# Side-chain swaps in a minibinder against a GIY-YIG nuclease family protein

The site on this target, a GIY-YIG nuclease family protein from Enterobacterales, posed a problem of mixed chemistry. Its mostly helical surface put aromatic and aliphatic side chains beside polar and charged ones, so a binder had to match an uneven shape while paying for any water it stripped from polar groups. All structures and binding outcomes here were computed, and none was measured in an assay.

Target sequence: MNNFVEITSRIGRMYQDFLISGKGSGDIIEEIDKLSAELRRNGCVNSIFFETLLKQGFMFDMINYNKVAPSASQKSYVYVLHAEDSGLTKIGFSRRVNKRISEISRMSGGKLNLIAKIPADRELETKLHQKYYNYRSHGEWFSLNRCHLKELKEIPGNELK

Starting minibinder, 63 residues: SEREIIEYRLELYRKRKRFLQRQLFGMKERGDPPLNIAFQETFIGGFDRAEKELERKLRELSQ

Each candidate carried one swap in the binder and was compared with the current lead, initially the starting design.

## R16->E

Putting glutamate at R16, in the binder's first helix, decreased predicted affinity. The swap reversed a charge, but neither version had a reliable pose on the target, so no particular contact could be blamed.

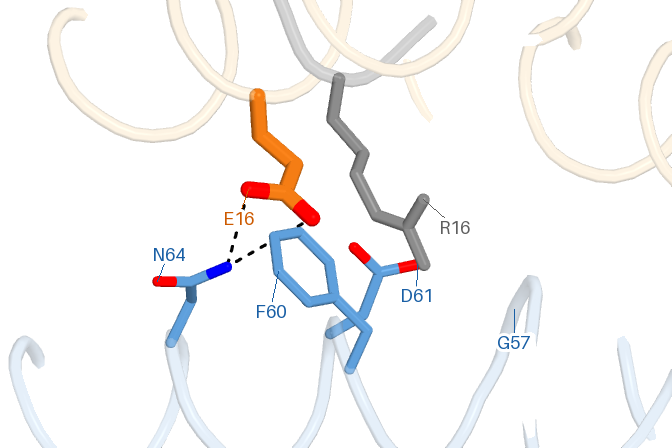
R16->E, with the old side chain in gray, the new one in orange and target G57, F60, D61 and N64 in blue. Only one of the repeated predictions is pictured each time, with dashes for its possible hydrogen bonds; the text follows the consensus of the predictions, so the two can differ.

## R16->L

Leucine at the same position also lowered predicted affinity. A branched hydrocarbon replaced a long, charged hydrogen-bond donor, and the binder's placement remained uncertain.

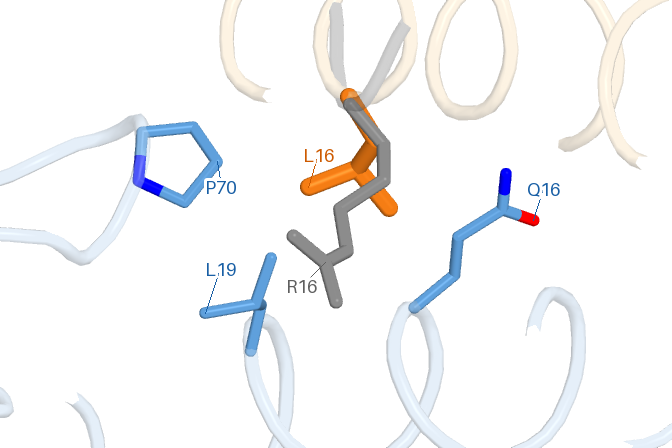
R16->L with target Q16, L19 and P70, the old binder overlaid on the new pose.

## F47->H

Predicted affinity fell when F47, in the binder's second helix, became histidine. The new ring was smaller and more polar, though neither pose was dependable enough to show what that changed.

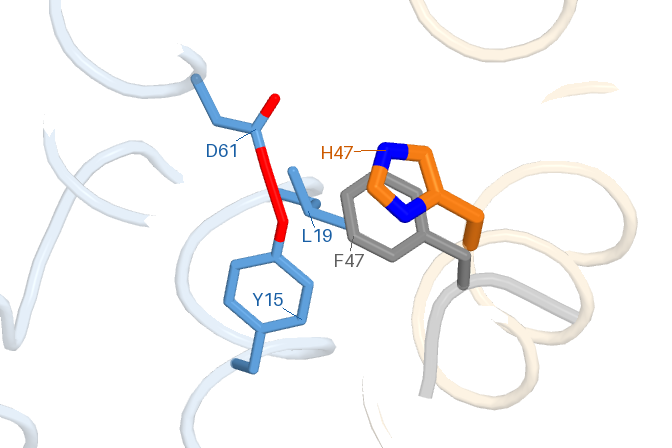
F47->H with target Y15, L19 and D61.

## R16->H

Histidine in place of binder R16 brought a decrease in predicted affinity. It offered less reach than arginine and was probably mostly uncharged, but the docking was too uncertain to identify a cause.

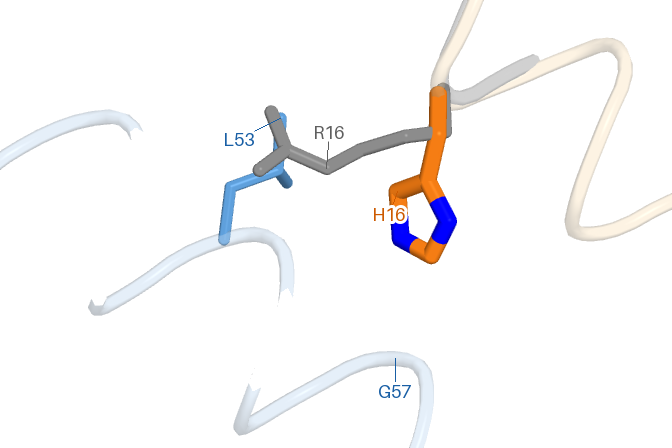
R16->H with target L53 and G57, the old binder overlaid on the new pose.

## R16->K

With lysine at binder position 16, predicted affinity decreased as well. The pose was still unresolved, but the result suggested that positive charge alone could not stand in for arginine.

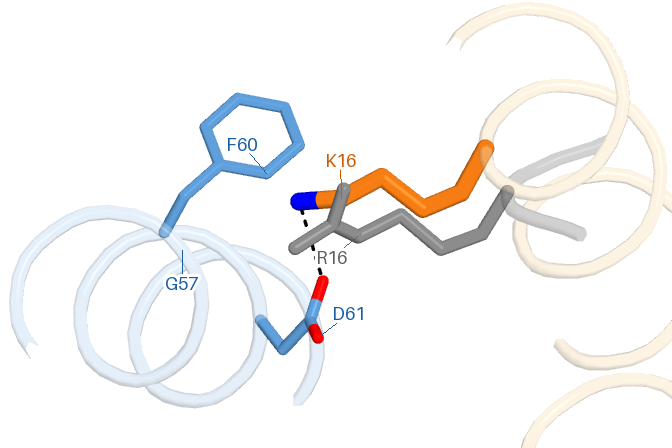
R16->K with target G57, F60 and D61.

## R49->K

Exchanging R49 for lysine in the second helix left predicted affinity about the same. This swap conserved the charge without settling the binder's placement, and it was not kept.

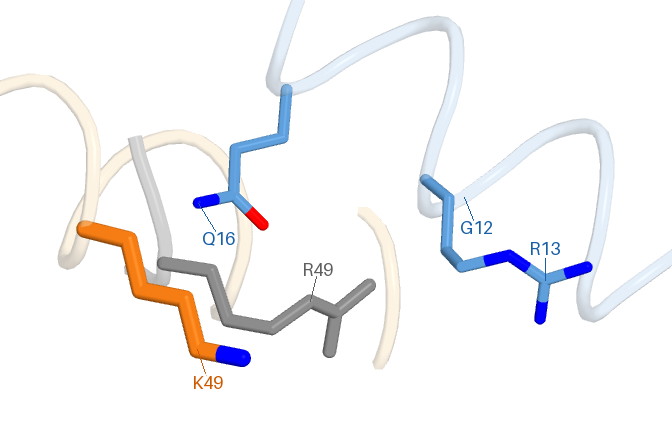
R49->K with target G12, R13 and Q16.

## A50->S

Serine at A50, also in the second helix, reduced predicted affinity. Serine is more polar than alanine and less favorable in a helix. Either property might have mattered, but there were no trustworthy contacts to consult.

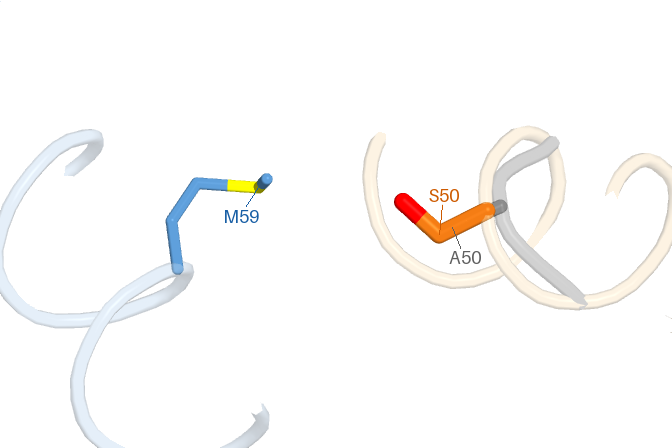
A50->S with target M59, the old binder overlaid on the new pose.

## R16->S

Shortening binder R16 to serine decreased predicted affinity, again without a well-defined pose. Acidic, hydrophobic, aromatic, basic and small polar replacements had now all ranked below arginine, hinting that its combination of reach and hydrogen bonding mattered.

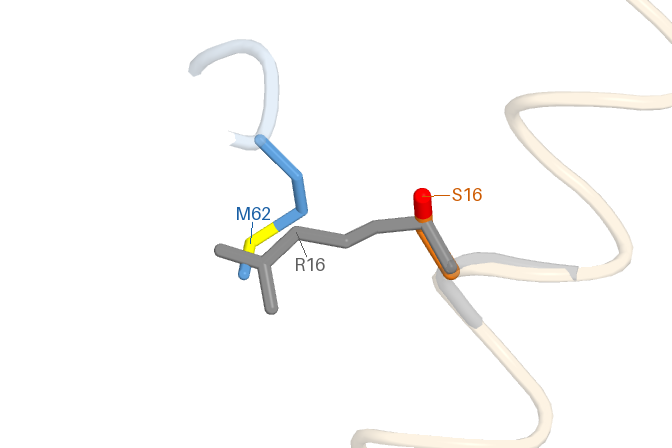
R16->S with target M62, the old binder overlaid on the new pose.

## N36->G

Predicted affinity was essentially unchanged when N36, in the second helix, became glycine. Removing the amide side chain left the docking uncertain, and the starting design remained the current lead.

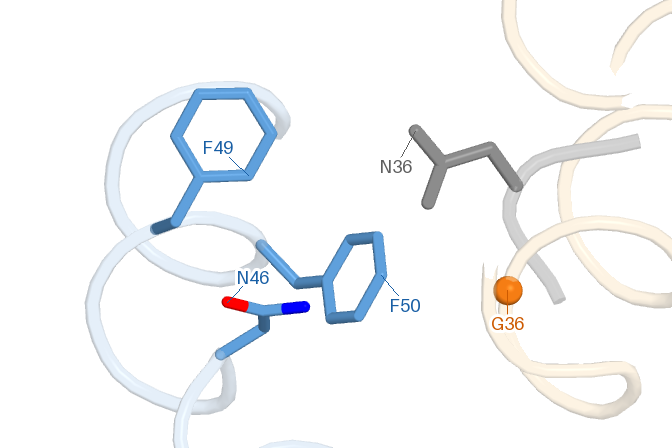
N36->G with target N46, F49 and F50.

## G46->I

Isoleucine at G46, in the second helix, produced a large increase in predicted affinity. The binder now took a well-defined pose, with I46 resting against target G12, Y15 and Q16.

A glycine such as target G12 can leave a hollow on a helix surface, and a glycine on the binder had nothing to put there. Isoleucine plausibly filled that space while touching the neighboring tyrosine. Replacing glycine may also have steadied the binder's own helix. This candidate became the current lead.

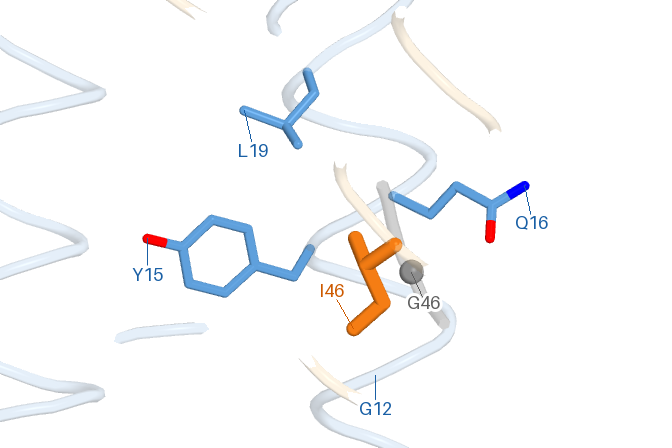
G46->I with target G12, Y15, Q16 and L19.

## Y13->V

Replacing Y13 in the first helix with valine increased predicted affinity. The tyrosine had touched target L19 and hydrogen-bonded to its backbone, whereas valine kept only the nonpolar contact. Meanwhile, binder R9 settled against target S21 and gained hydrogen bonds to the backbone of target I20 and S21. Binder L35 lost contact with target F4, as did binder F47 with target D61.

The smaller side chain may have let the first helix sit more favorably, which would explain how giving up a hydrogen bond could pay. V13 joined I46 in the current lead.

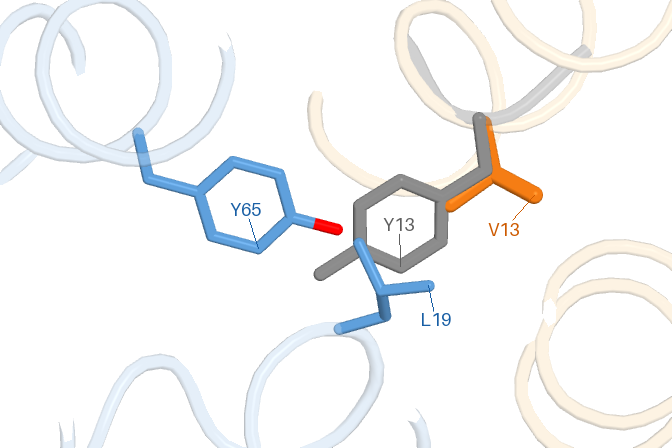
Y13->V with target L19 and Y65, the old binder overlaid on the new pose.

## R9->Y

Tyrosine at R9, in the first helix, made no appreciable difference to predicted affinity. Arginine's hydrogen bonds to the backbone of target I20 and S21 disappeared, but the ring still met target S21 and Y65 and also reached G22. Binder F39 lost contact with target F49. The ring's packing may have offset these losses, and the current lead kept R9.

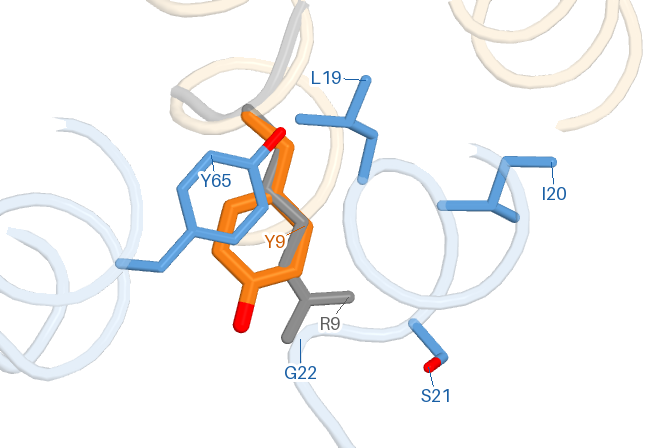
R9->Y with target L19, I20, S21, G22 and Y65, the old binder overlaid on the new pose.

## E4->G

Predicted affinity held steady when E4, near the start of the first helix, became glycine. The glutamate had lain against target R95, while glycine made no lasting contact. Despite the opposite charges, that peripheral pairing apparently contributed little. The swap was not carried forward.

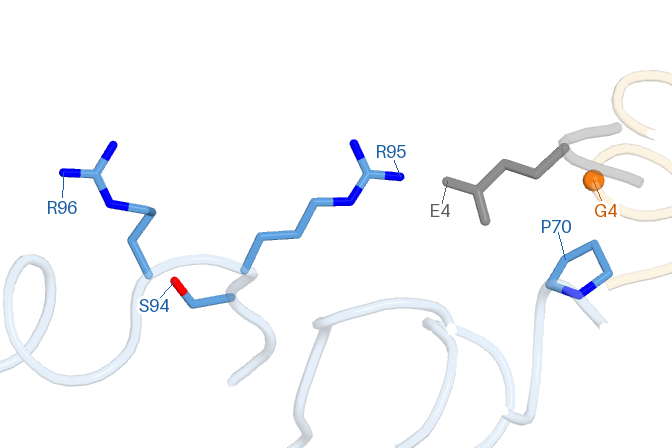
E4->G with target P70, S94, R95 and R96.

## F47->Y

Changing binder F47 to tyrosine decreased predicted affinity. Phenylalanine had nestled against target Y15 and L19. Tyrosine still touched L19, but its contact with Y15 became a hydrogen bond, and it formed another with target D61. Binder R16 lost its packing against D61 and its hydrogen bond to the target G57 backbone, and binder M27 separated from target F49.

The new bonds probably failed to repay the cost of taking a hydroxyl out of water and disturbing its neighbors. F47 stayed.

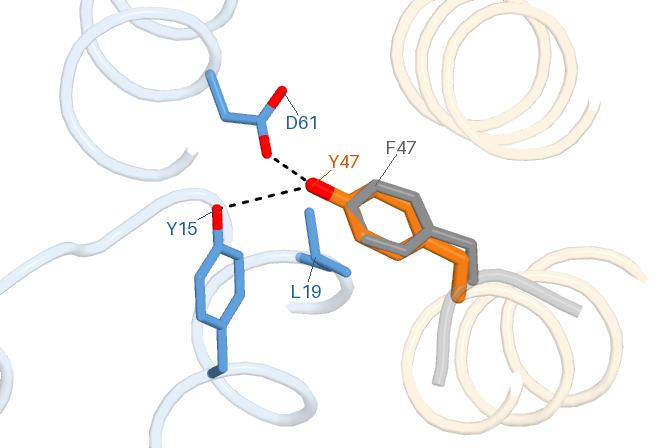
F47->Y with target Y15, L19 and D61.

## F47->H alongside V13 and I46

Histidine at binder position 47, this time in the current lead carrying V13 and I46, sharply decreased predicted affinity. It preserved the contacts with target Y15 and L19 and added a hydrogen bond to target D61. However, binder F39 lost target L53 and L54 while gaining target F4, and binder R16 lost its bond to the target G57 backbone.

Both polar rings had thus bonded to D61 and still ranked below phenylalanine. The likely lesson was that this position needed a nonpolar ring, partly to keep the rest of the helix seated.

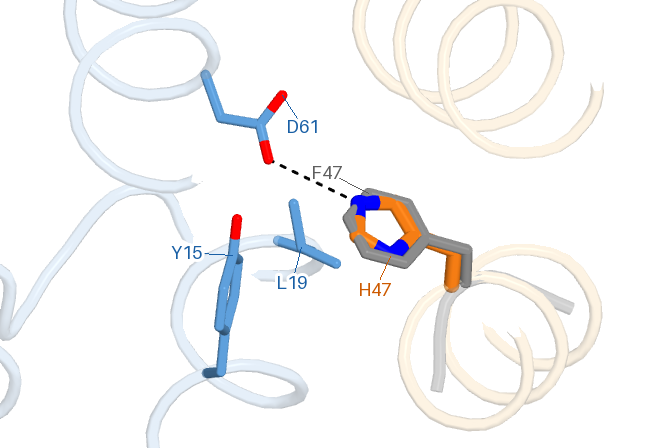
F47->H with target Y15, L19 and D61.

## A50->G

A large drop in predicted affinity followed the swap of binder A50 to glycine. Alanine's methyl group had sat against target L19, whereas glycine only grazed it, and the pose shifted. Lost packing and a more flexible helix could both have contributed. Together with the earlier serine result, this suggested a need for a nonpolar, helix-favoring residue here.

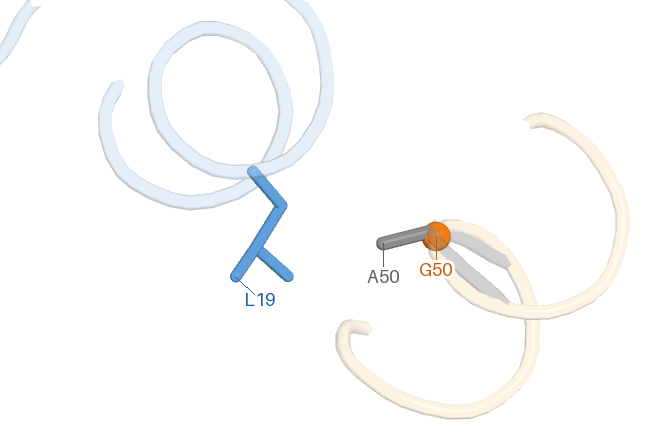
A50->G with target L19, the old binder overlaid on the new pose.

## R49->Q

Glutamine at binder R49 gave about the same predicted affinity. It stayed against target Q16 but lacked arginine's hydrogen bond to that residue. Lysine had also been neutral in the starting design, so arginine's particular chemistry seemed dispensable here. The current lead was unchanged.

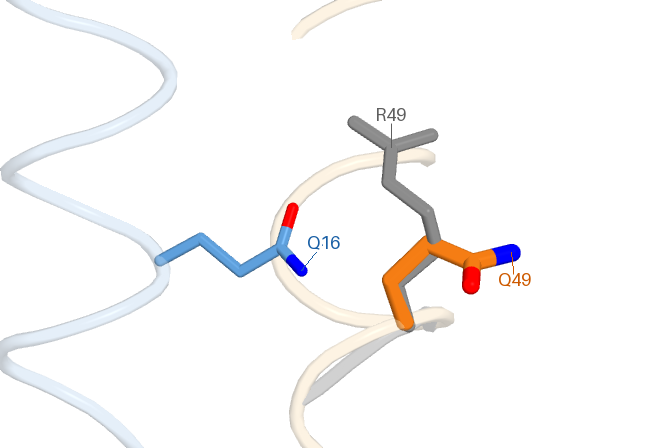
R49->Q with target Q16.

## T42->W

Predicted affinity rose when T42, in the second helix, became tryptophan. Threonine had made no persistent contact with the target, while the indole ring spread across target T8, I11, G12 and L54. One helical turn from binder I46, it probably extended the same buried patch around target G12.

Binder R16 lost its hydrogen bond to the target G57 backbone here too, so that loss alone seemed a poor explanation for the decreases at position 47. W42 was carried into the current lead.

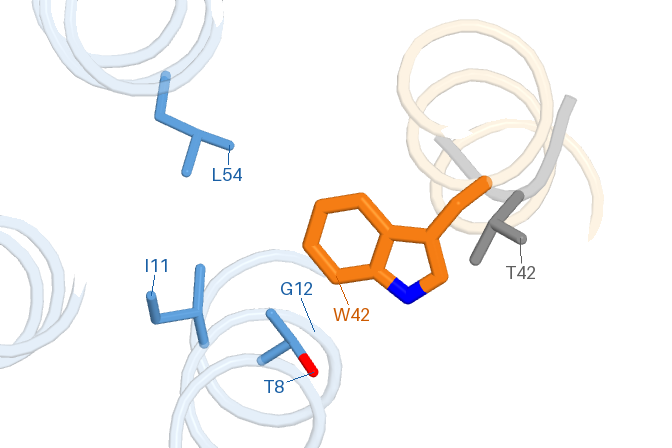
T42->W with target T8, I11, G12 and L54.

## Y8->Q

Swapping Y8 in the first helix for glutamine left predicted affinity roughly level. Both side chains touched target V68, and binder F47 regained contact with target D61. The contact with V68 apparently did not require an aromatic ring, and the swap was not kept.

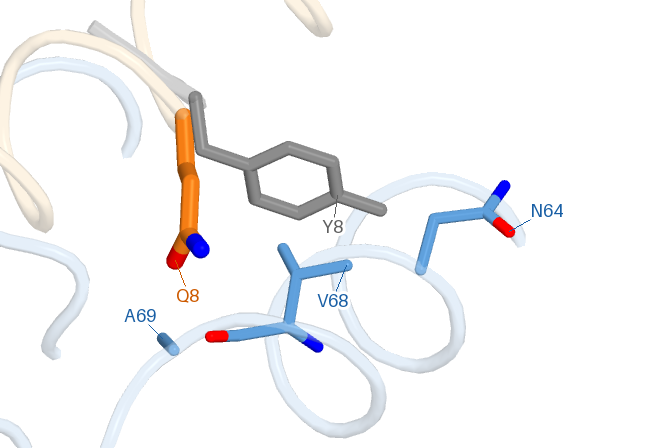
Y8->Q with target N64, V68 and A69.

## The design with Y13->V, T42->W and G46->I

The best design overall combined these three swaps. Its predicted affinity was far above that of the start, and its interface was modelled with confidence.

Final sequence: SEREIIEYRLELVRKRKRFLQRQLFGMKERGDPPLNIAFQEWFIGIFDRAEKELERKLRELSQ

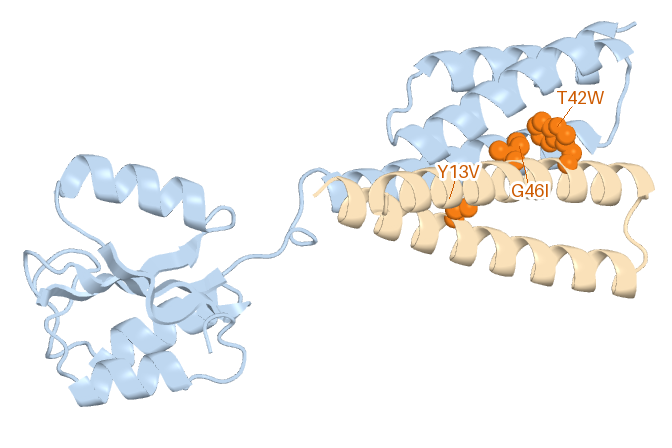
The whole final complex, with the target in pale blue, the binder in pale orange and the side chains from Y13->V, T42->W and G46->I as orange spheres.

## What the predictions favored

The predictions favored a continuous nonpolar face on the binder's second helix: a branched aliphatic residue at 46 and a broad aromatic at 42 around target G12, phenylalanine at 47 against target Y15 and L19, and alanine at 50 against L19. Binder F39 and F43 extended that face over target L53 and L54, although neither was varied.

On the first helix, compact valine was preferred to tyrosine at 13. Arginine was the best residue tried at 16, and in the final model it lay against target F60 and formed a salt bridge with target D61, though its alternatives were compared only before the pose was defined. Binder positions 4, 8, 9 and 49 tolerated the swaps tried, as did 36 in the starting design.

The predictions argued against glycine at 46 or 50, serine at 50, polar rings at 47 and replacing R16. On this surface, they generally rewarded well-fitted nonpolar contact more than added hydrogen bonds.